Client: The target is a Halobacterial output domain-containing protein from Dictyobacter.

Target sequence: MSTPSQAQLWLEKNQENPAIQFLSAWITETLQRPLESIENIEIVPDDPDTPAEIEFIVSFADGSSATQTVQVAD

Starting antibody Fv, numbered sequentially along each chain: VH: QVQLQESGPGLVKPSQTLSLTCSFSGFSSSLKYTSMGWIRQPSGKGLEWLAHILPSGETYYNPSLKSRLTISKDTSKNQVSLKITSVTAADTAVYFCARIFNINYYLYSWGQGTLVTVSS VL: DIQMTQSTSSLSASVGDRVTITCRASQSIYLDLNWYQQKPGKAVKLLIYWASRLHSGVPSRFSGSGSGTDYTLTISSLQQEDFATYFCQQSDRKRLTFGQGTKLEIK

Co-folded model of the target and the binder:
């Protein structure tokens, strides 16, 4: 049993946020990756002055990464 | 370019209600996507979060002041407002509004601040 | 509630120095730490978000690091315009919490 990454713990803590629920579902359901495999999450807004969407860059223990864009509204 | 500007009364008497407005321009749809908040700073002191409002309209308040605070927004006017009831000298501060990023709640854009003095 | 502690309230340094400002959380905060600069007479400015990401327009001499409970803001070569007060902040959907601030004075 591995120690959860800080990124995994952050994701689990923030499940009340609809964008994080969407990201978690994308990781587990679309990518079919367990949350335990997450090493890092990078958060990149599309425009720092008027952000409308977020690019999430998720890195996994096997060295791979995937990117998902999530709308930050409603 | 997004510009935030606080507007307030300058001087308020004790026991009255302090009303603040944050106006912003350069975007018409940002309030649908952005959280907004109020922070204050008494002279020579640190920063104190007061309240914020999410794009959904959901509100959060500093528990130490919660019963006295009301935050609201008017998306048609691009305005966010804060009211503080029953003010005392302890409410004398510079008041800032700020834009808050929805995902991890950092304050990426701040107004210049407006001084409010509570004095009889 | 999470407490954010900046143990140094005031720090003096010379132009060209490497300066480190620390911030400690009362419990692990998972990279949810941001740094702000406040200069007299100016708006508060975001420097670093997500512990280490440099906000747009911030000079590259600023950097952030840390994990768990211990975080640092570093200025690699102090400039005269860096005279300011620096605040760390932990953010949460329900509550924002600031450290007490560290005033950086240039000798």
């Amino acid at each position: 049993m591995s120690t959860p990454s800080q990124a995994q713990l952050w994701l689990e803590k923030n499940q009340e946020n609809p964008a994080i629920q969407f990201l978690s579902a994308w990781i587990t359901e679309t990518l079919q990756r367990p949350l335990e495999s997450i090493e890092n999450i990078e958060i990149v807004p599309d425009d720092p002055d008027t952000p409308a969407e977020i690019e999430f860059i998720v890195s996994f223990a096997d060295g791979s990464s995937a990117t998902q864009t999530v709308q930050v509204a409603d | 370019q997004v510009q935030l500007q606080e507007s307030g009364p300058g001087l308020v008497k004790p026991s009255q209600t302090l009303s603040l407005t944050c106006s912003f321009s350069g975007f018409s749809s940002s309030l649908k996507y952005t959280s907004m908040g109020w922070i204050r700073q008494p002279s020579g002191k640190g920063l104190e979060w007061l309240a914020h409002i999410l794009p959904s309209g959901e509100t959060y308040y500093n528990p130490s002041l919660k019963s006295r605070l009301t935050i609201s927004k008017d998306t048609s006017k691009n305005q966010v407002s804060l009211k503080i009831t029953s003010v005392t000298a302890a409410d004398t501060a510079v008041y800032f509004c700020a834009r808050i990023f929805n995902i991890n709640y950092y304050l990426y854009s701040w107004g210049q601040g407006t001084l409010v003095t509570v004095s009889s | 509630d999470i407490q954010m502690t900046q143990s140094t309230s005031s720090l003096s340094a010379s132009v060209g120095d490497r300066v480190t400002i620390t911030c400690r959380a009362s419990q692990s905060i998972y990279l949810d730490l941001n740094w702000y600069q406040q200069k007299p007479g100016k708006a508060v400015k975001l420097l670093i978000y997500w512990a280490s990401r440099l906000h747009s327009g911030v000079p590259s001499r600023f950097s952030g690091s840390g994990s768990g409970t211990d975080y640092t803001l570093t200025i690699s070569s102090l400039q005269q315009e860096d005279f300011a007060t620096y605040f760390c902040q932990q953010s949460d959907r329900k509550r924002l919490t600031f450290g007490q601030g560290t005033k950086l004075e240039i000798k």

Consultant: All structures and binding effects here are computed predictions, not measurements.

Client: What does heavy Y33W do in the first round?

Consultant: It scores below the starting design, which remains our reference. Heavy Tyr33, in CDR-H1, rests against target Ala73. Tryptophan keeps that contact and also reaches target Asp74, so the contacts alone don't explain the decline.

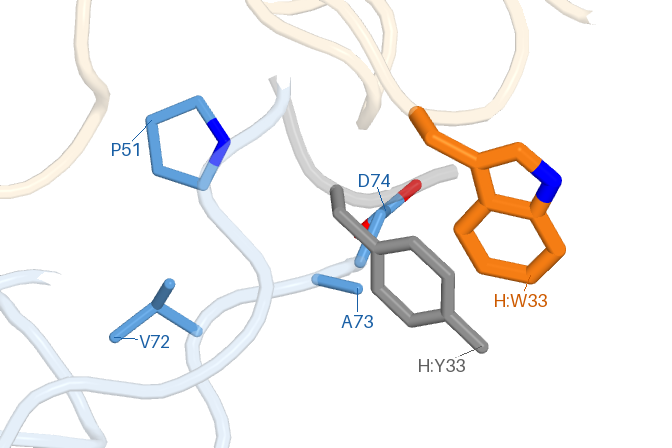
Heavy Y33W near target Ala73 and Asp74, with the old side chain gray, the new one orange and target residues blue. Dashes in these pictures mark polar contacts in a single prediction; the discussion ignores those that don't recur across predictions.

Client: And light R93Y, in CDR-L3?

Consultant: The calculation disfavors it. Arginine lies against target Glu16, and tyrosine adds a hydrogen bond there but removes a complementary charge. Meanwhile, heavy Asn102 loses its hydrogen bonds to target Asn17 and Val72, and heavy Ile103 trades target Val72 for Ile43. Either the charge or these shifts could be responsible.

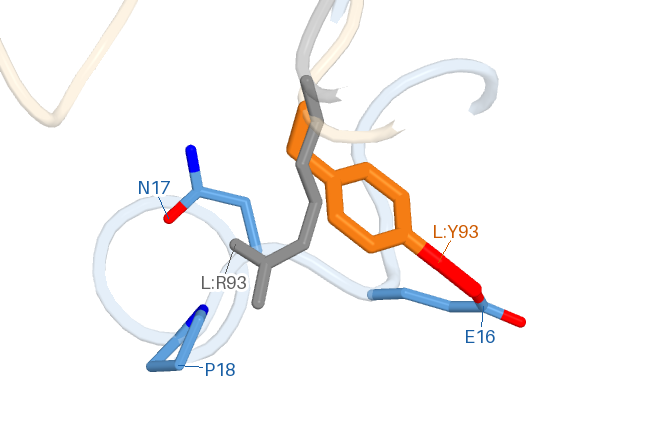
Light R93Y beside target Glu16, Asn17 and Pro18.

Client: What about light W50Y?

Consultant: That is predicted to impair binding severely. This CDR-L2 tryptophan sits against target Trp10 and Ile43 and hydrogen-bonds to the backbone of target Ile41. Tyrosine cannot be placed reliably, but the indole's combination of broad surface and hydrogen-bond donor seems hard to replace.

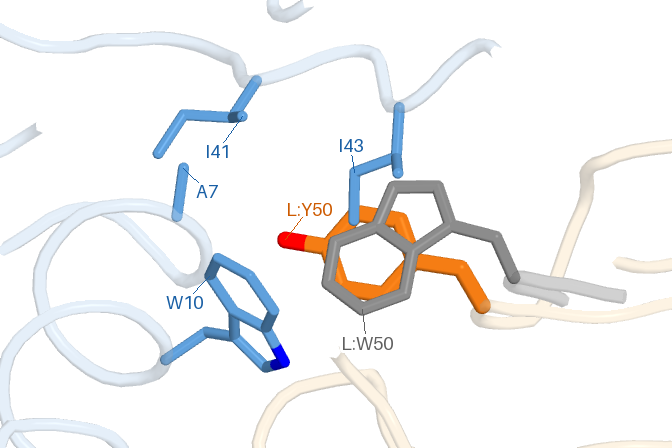
Light W50Y with target Trp10, Ile41 and Ile43.

Client: How does heavy Y106L fare?

Consultant: It scores far below the reference. Heavy Tyr106, in CDR-H3, only grazes target Pro45, and the leucine's placement is uncertain, so contacts explain little. The ring may help shape the loop.

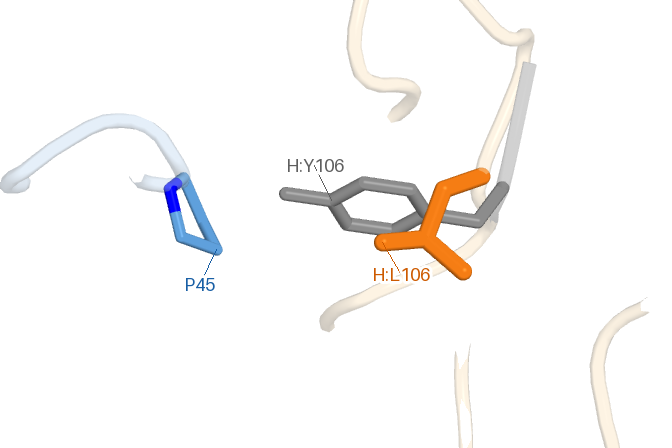
Heavy Y106L near target Pro45.

Client: What happens with light L31K/H55F?

Consultant: The pair is predicted to improve binding and becomes the reference. In CDR-L1, leucine hardly reaches target Asn40, whereas lysine hydrogen-bonds to it and forms a salt bridge with target Glu42. In CDR-L2, phenylalanine keeps histidine's contact with target Pro48 and adds Asp49.

Elsewhere, heavy Tyr106 gains a hydrogen bond to the target's Pro48 backbone, and light Arg53 meets target Val44. Charge pairing and fuller packing both plausibly help, but their shares can't be separated.

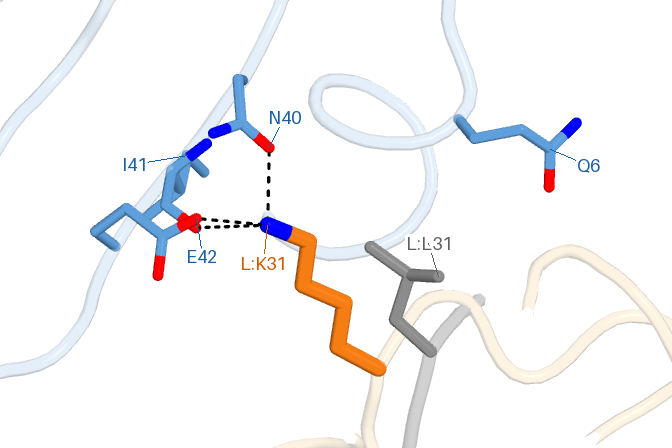
Light L31K with target Asn40, Ile41 and Glu42.

Client: And heavy Y108H, in CDR-H3?

Consultant: It scores level with the reference, so tyrosine stays. Tyrosine covers target Asp49 and Pro51. Histidine gives up the proline but keeps the aspartate and hydrogen-bonds to its backbone, apparently an even trade.

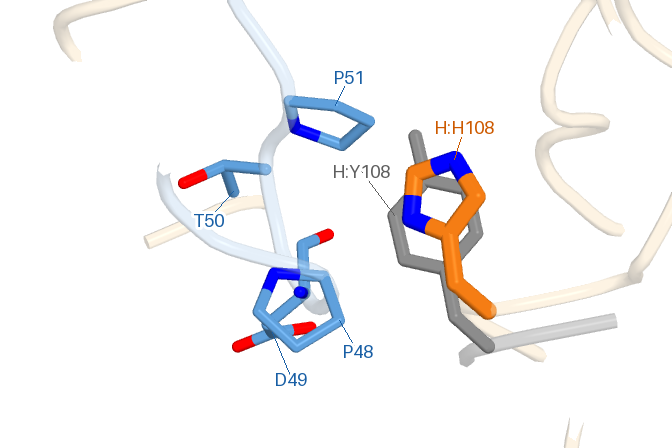
Heavy Y108H beside target Asp49 and Pro51.

Client: What does heavy S35G do?

Consultant: The calculation favors it, and it joins the reference. Neither residue at this CDR-H1 position has a lasting target contact, but heavy Ile103 now reaches target Ile43. Removing the side chain may let neighboring loops settle differently.

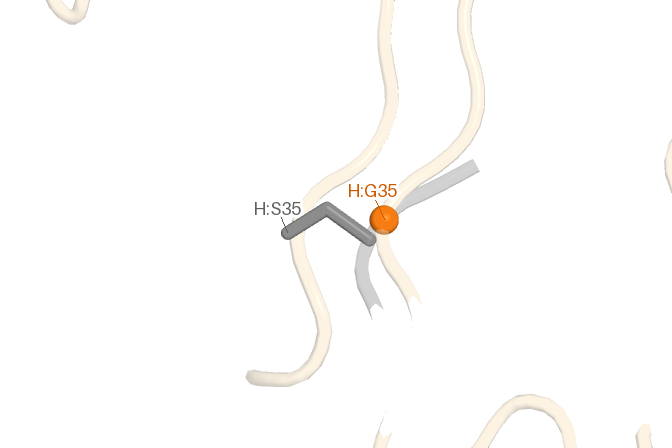
Heavy S35G, with no target residue close enough to be drawn.

Client: How about heavy N104D/light R53G?

Consultant: Together they are strongly disfavored. Glycine removes light Arg53's salt bridge to target Glu42 and its packing against target Val44. Heavy Asn104 brushes target Ile43, while aspartate makes no steady contact and adds negative charge against an acidic target. Other losses include heavy Ile103's contact with target Ile43 and light Lys31's bond to the target backbone. Either replacement could be costly.

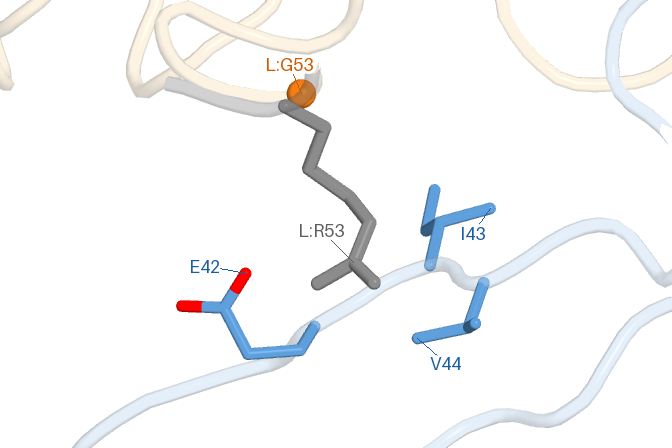
Light R53G with target Glu42, Ile43 and Val44.

Client: What comes of heavy P55Y/light Y49F?

Consultant: This round scores above the reference, and both replacements carry forward. Heavy position 55, in CDR-H2, has no persistent target contact before or after. At light framework position 49, either ring lies against target Pro45 and Pro48, so the hydroxyl looks dispensable. Light Ser56 gains a hydrogen bond to target Asp47, while heavy Ile103 leaves target Val72. The contacts don't reveal which replacement helps.

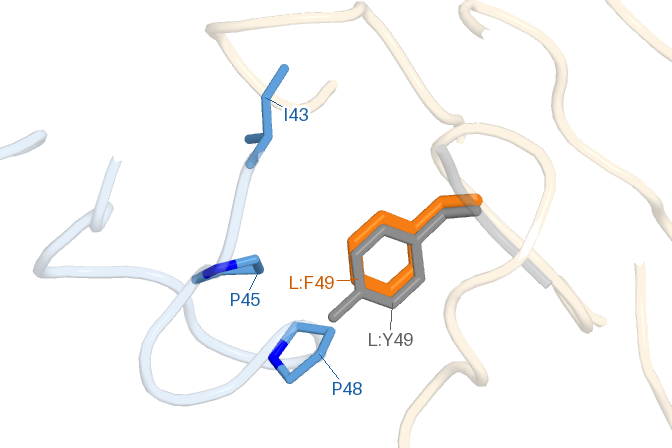
Light Y49F beside target Ile43, Pro45 and Pro48.

Client: And heavy F101N/N102T, in CDR-H3?

Consultant: They are predicted to impair binding greatly. Heavy Phe101 covers target Pro51 and Ile54, whereas asparagine only skims the isoleucine. Heavy Asn102 bonds through its backbone to target Asn17, which threonine scarcely touches, although heavy Ile103 picks up such a bond. Losing a ring from a nonpolar patch is a plausible cause, but it isn't isolated here.

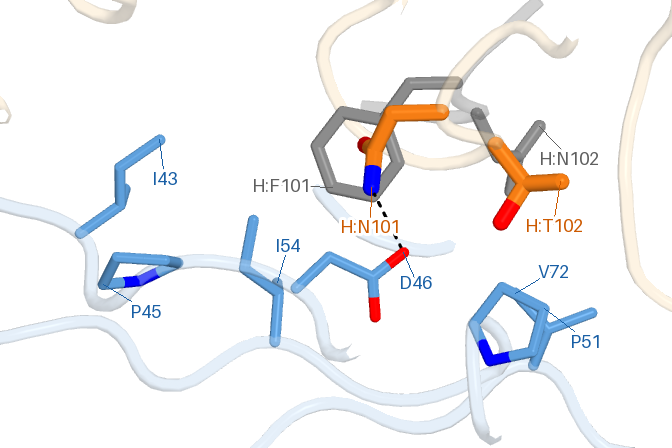
Heavy F101N/N102T with target Pro51, Ile54 and Val72.

Client: What about heavy Y106F/light R93F?

Consultant: That pair scores far below the reference. Without its hydroxyl, heavy residue 106 loses the bond to the target's Pro48 backbone, and its packing there goes too. Light Phe93 touches target Glu16 and Asn17 but lacks arginine's charge. Light Phe49, Phe55 and Ser56 all lose contacts along the target's Asp47 to Asp49 loop, which new heavy-chain contacts apparently cannot offset.

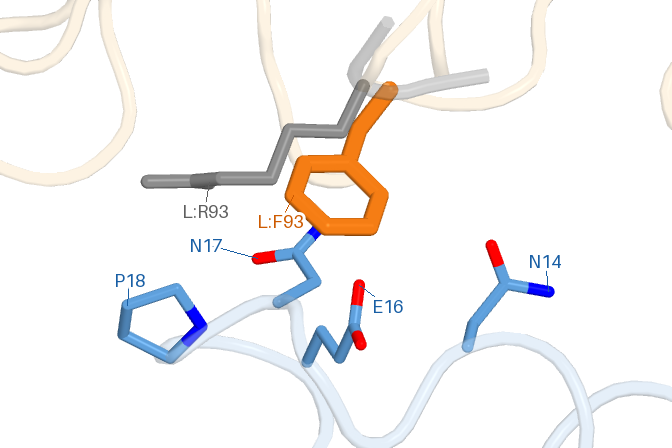
Light R93F near target Glu16 and Asn17.

Client: How does heavy Y33M/light F49I do?

Consultant: The calculation heavily disfavors it. Methionine extends the contact with target Ala73 to Ala52 and Val72, while isoleucine keeps target Pro45 but loses Pro48. Heavy Tyr105 and Tyr106 also lose their hydrogen bonds to target Asn17 and Pro48, respectively. These losses may outweigh the gains, which include a salt bridge from light Asp92 to target Lys13.

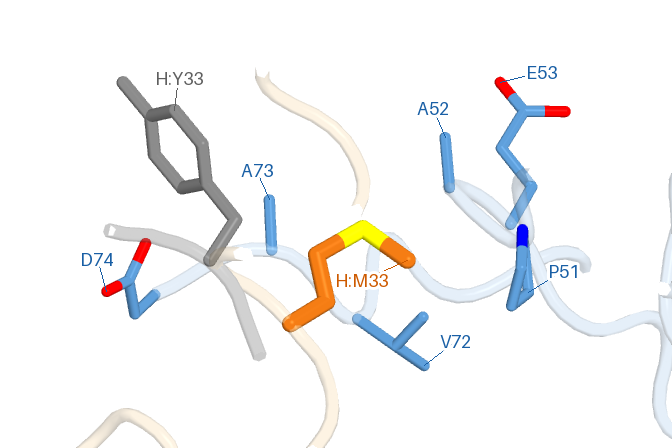
Heavy Y33M with target Ala52, Val72 and Ala73.

Client: And heavy F101W alone?

Consultant: It is predicted to impair binding. Tryptophan retains target Pro51 and Ile54 and adds Ile43 and Pro45. However, heavy Tyr105 loses its bond to target Asn17, heavy Tyr106 its packing against target Pro48, and light Arg93 its contact with target Glu16. The larger ring may fit at the expense of the wider interface.

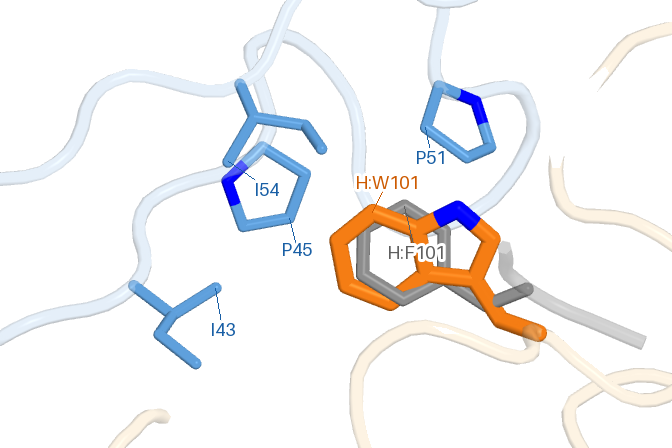
Heavy F101W among target Ile43, Pro45, Pro51 and Ile54.

Client: What does heavy I103L do?

Consultant: It falls far below the reference. Leucine keeps isoleucine's contacts with target Ile43, Ile54 and Phe56 and adds Ile20. Yet heavy Tyr106 stops packing against target Pro48, and light Ser56 loses its bond to target Asp47. Isoleucine's branching near the backbone may position CDR-H3, though the contacts don't fully explain so large a drop.

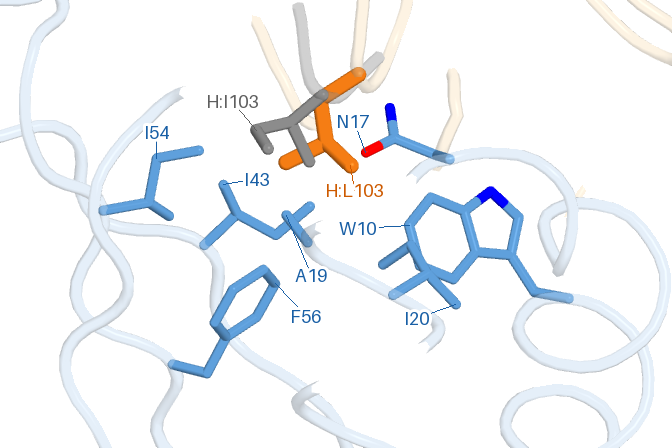
Heavy I103L among target Ile20, Ile43, Ile54 and Phe56.

Client: And heavy Y55R/R99F?

Consultant: The pair is disfavored. Heavy position 55 still has no steady target contact, and phenylalanine loses heavy Arg99's faint contact with target Asp49, along with its charge. New packing appears elsewhere, but heavy Ile103 loses target Ile43 and light Ser56 loses target Asp47, suggesting an indirect cost.

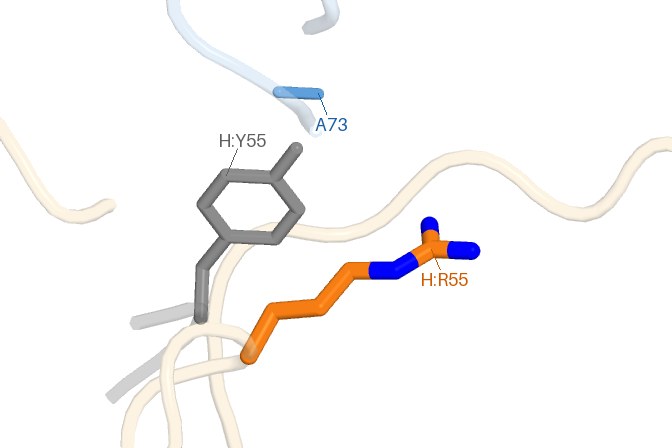
Heavy Y55R with target Ala73.

Client: Which design is best overall?

Consultant: The one carrying heavy S35G/P55Y and light L31K/Y49F/H55F. It scores far above the start, and its interface is predicted with confidence.

Its sequence: VH: QVQLQESGPGLVKPSQTLSLTCSFSGFSSSLKYTGMGWIRQPSGKGLEWLAHILYSGETYYNPSLKSRLTISKDTSKNQVSLKITSVTAADTAVYFCARIFNINYYLYSWGQGTLVTVSS VL: DIQMTQSTSSLSASVGDRVTITCRASQSIYKDLNWYQQKPGKAVKLLIFWASRLFSGVPSRFSGSGSGTDYTLTISSLQQEDFATYFCQQSDRKRLTFGQGTKLEIK

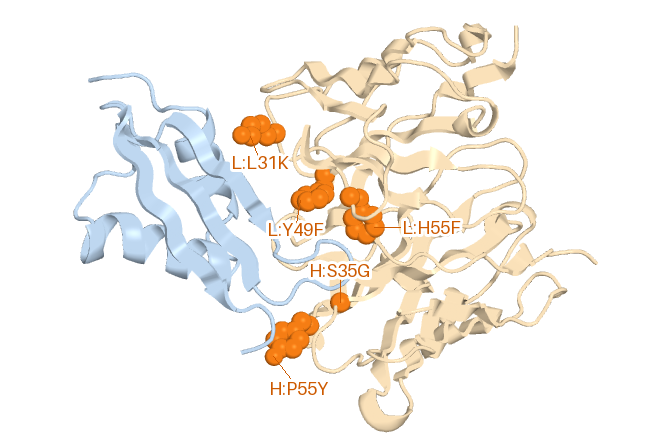
The final complex, with the target pale blue, the binder pale orange and side chains that differ from the start as orange spheres.

Client: What does this target want from a binder?

Consultant: The predictions favor closely fitted nonpolar side chains: heavy Phe101 and Ile103 over target Ile43, Pro51, Ile54 and Phe56, and light Trp50 against target Trp10. Around target Pro48 they favor aromatic rings, namely light Phe49, light Phe55 and heavy Tyr106 with its hydrogen-bonding hydroxyl.

The target's glutamates appear to suit positive partners, with light Lys31 and Arg53 at Glu42, and light Arg93 and Lys94 at Glu16. The favored design also keeps hydrogen bonds to target Asn17 and Asp47, and has glycine at heavy position 35, outside direct contact. Heavy position 108 accepts tyrosine or histidine.

The predictions argue against removing those positive charges, swapping interface rings for aliphatic chains, or reshaping heavy Phe101, heavy Ile103 or light Trp50. Even a conservative replacement that adds local contacts can score lower, so check what it costs across the whole interface.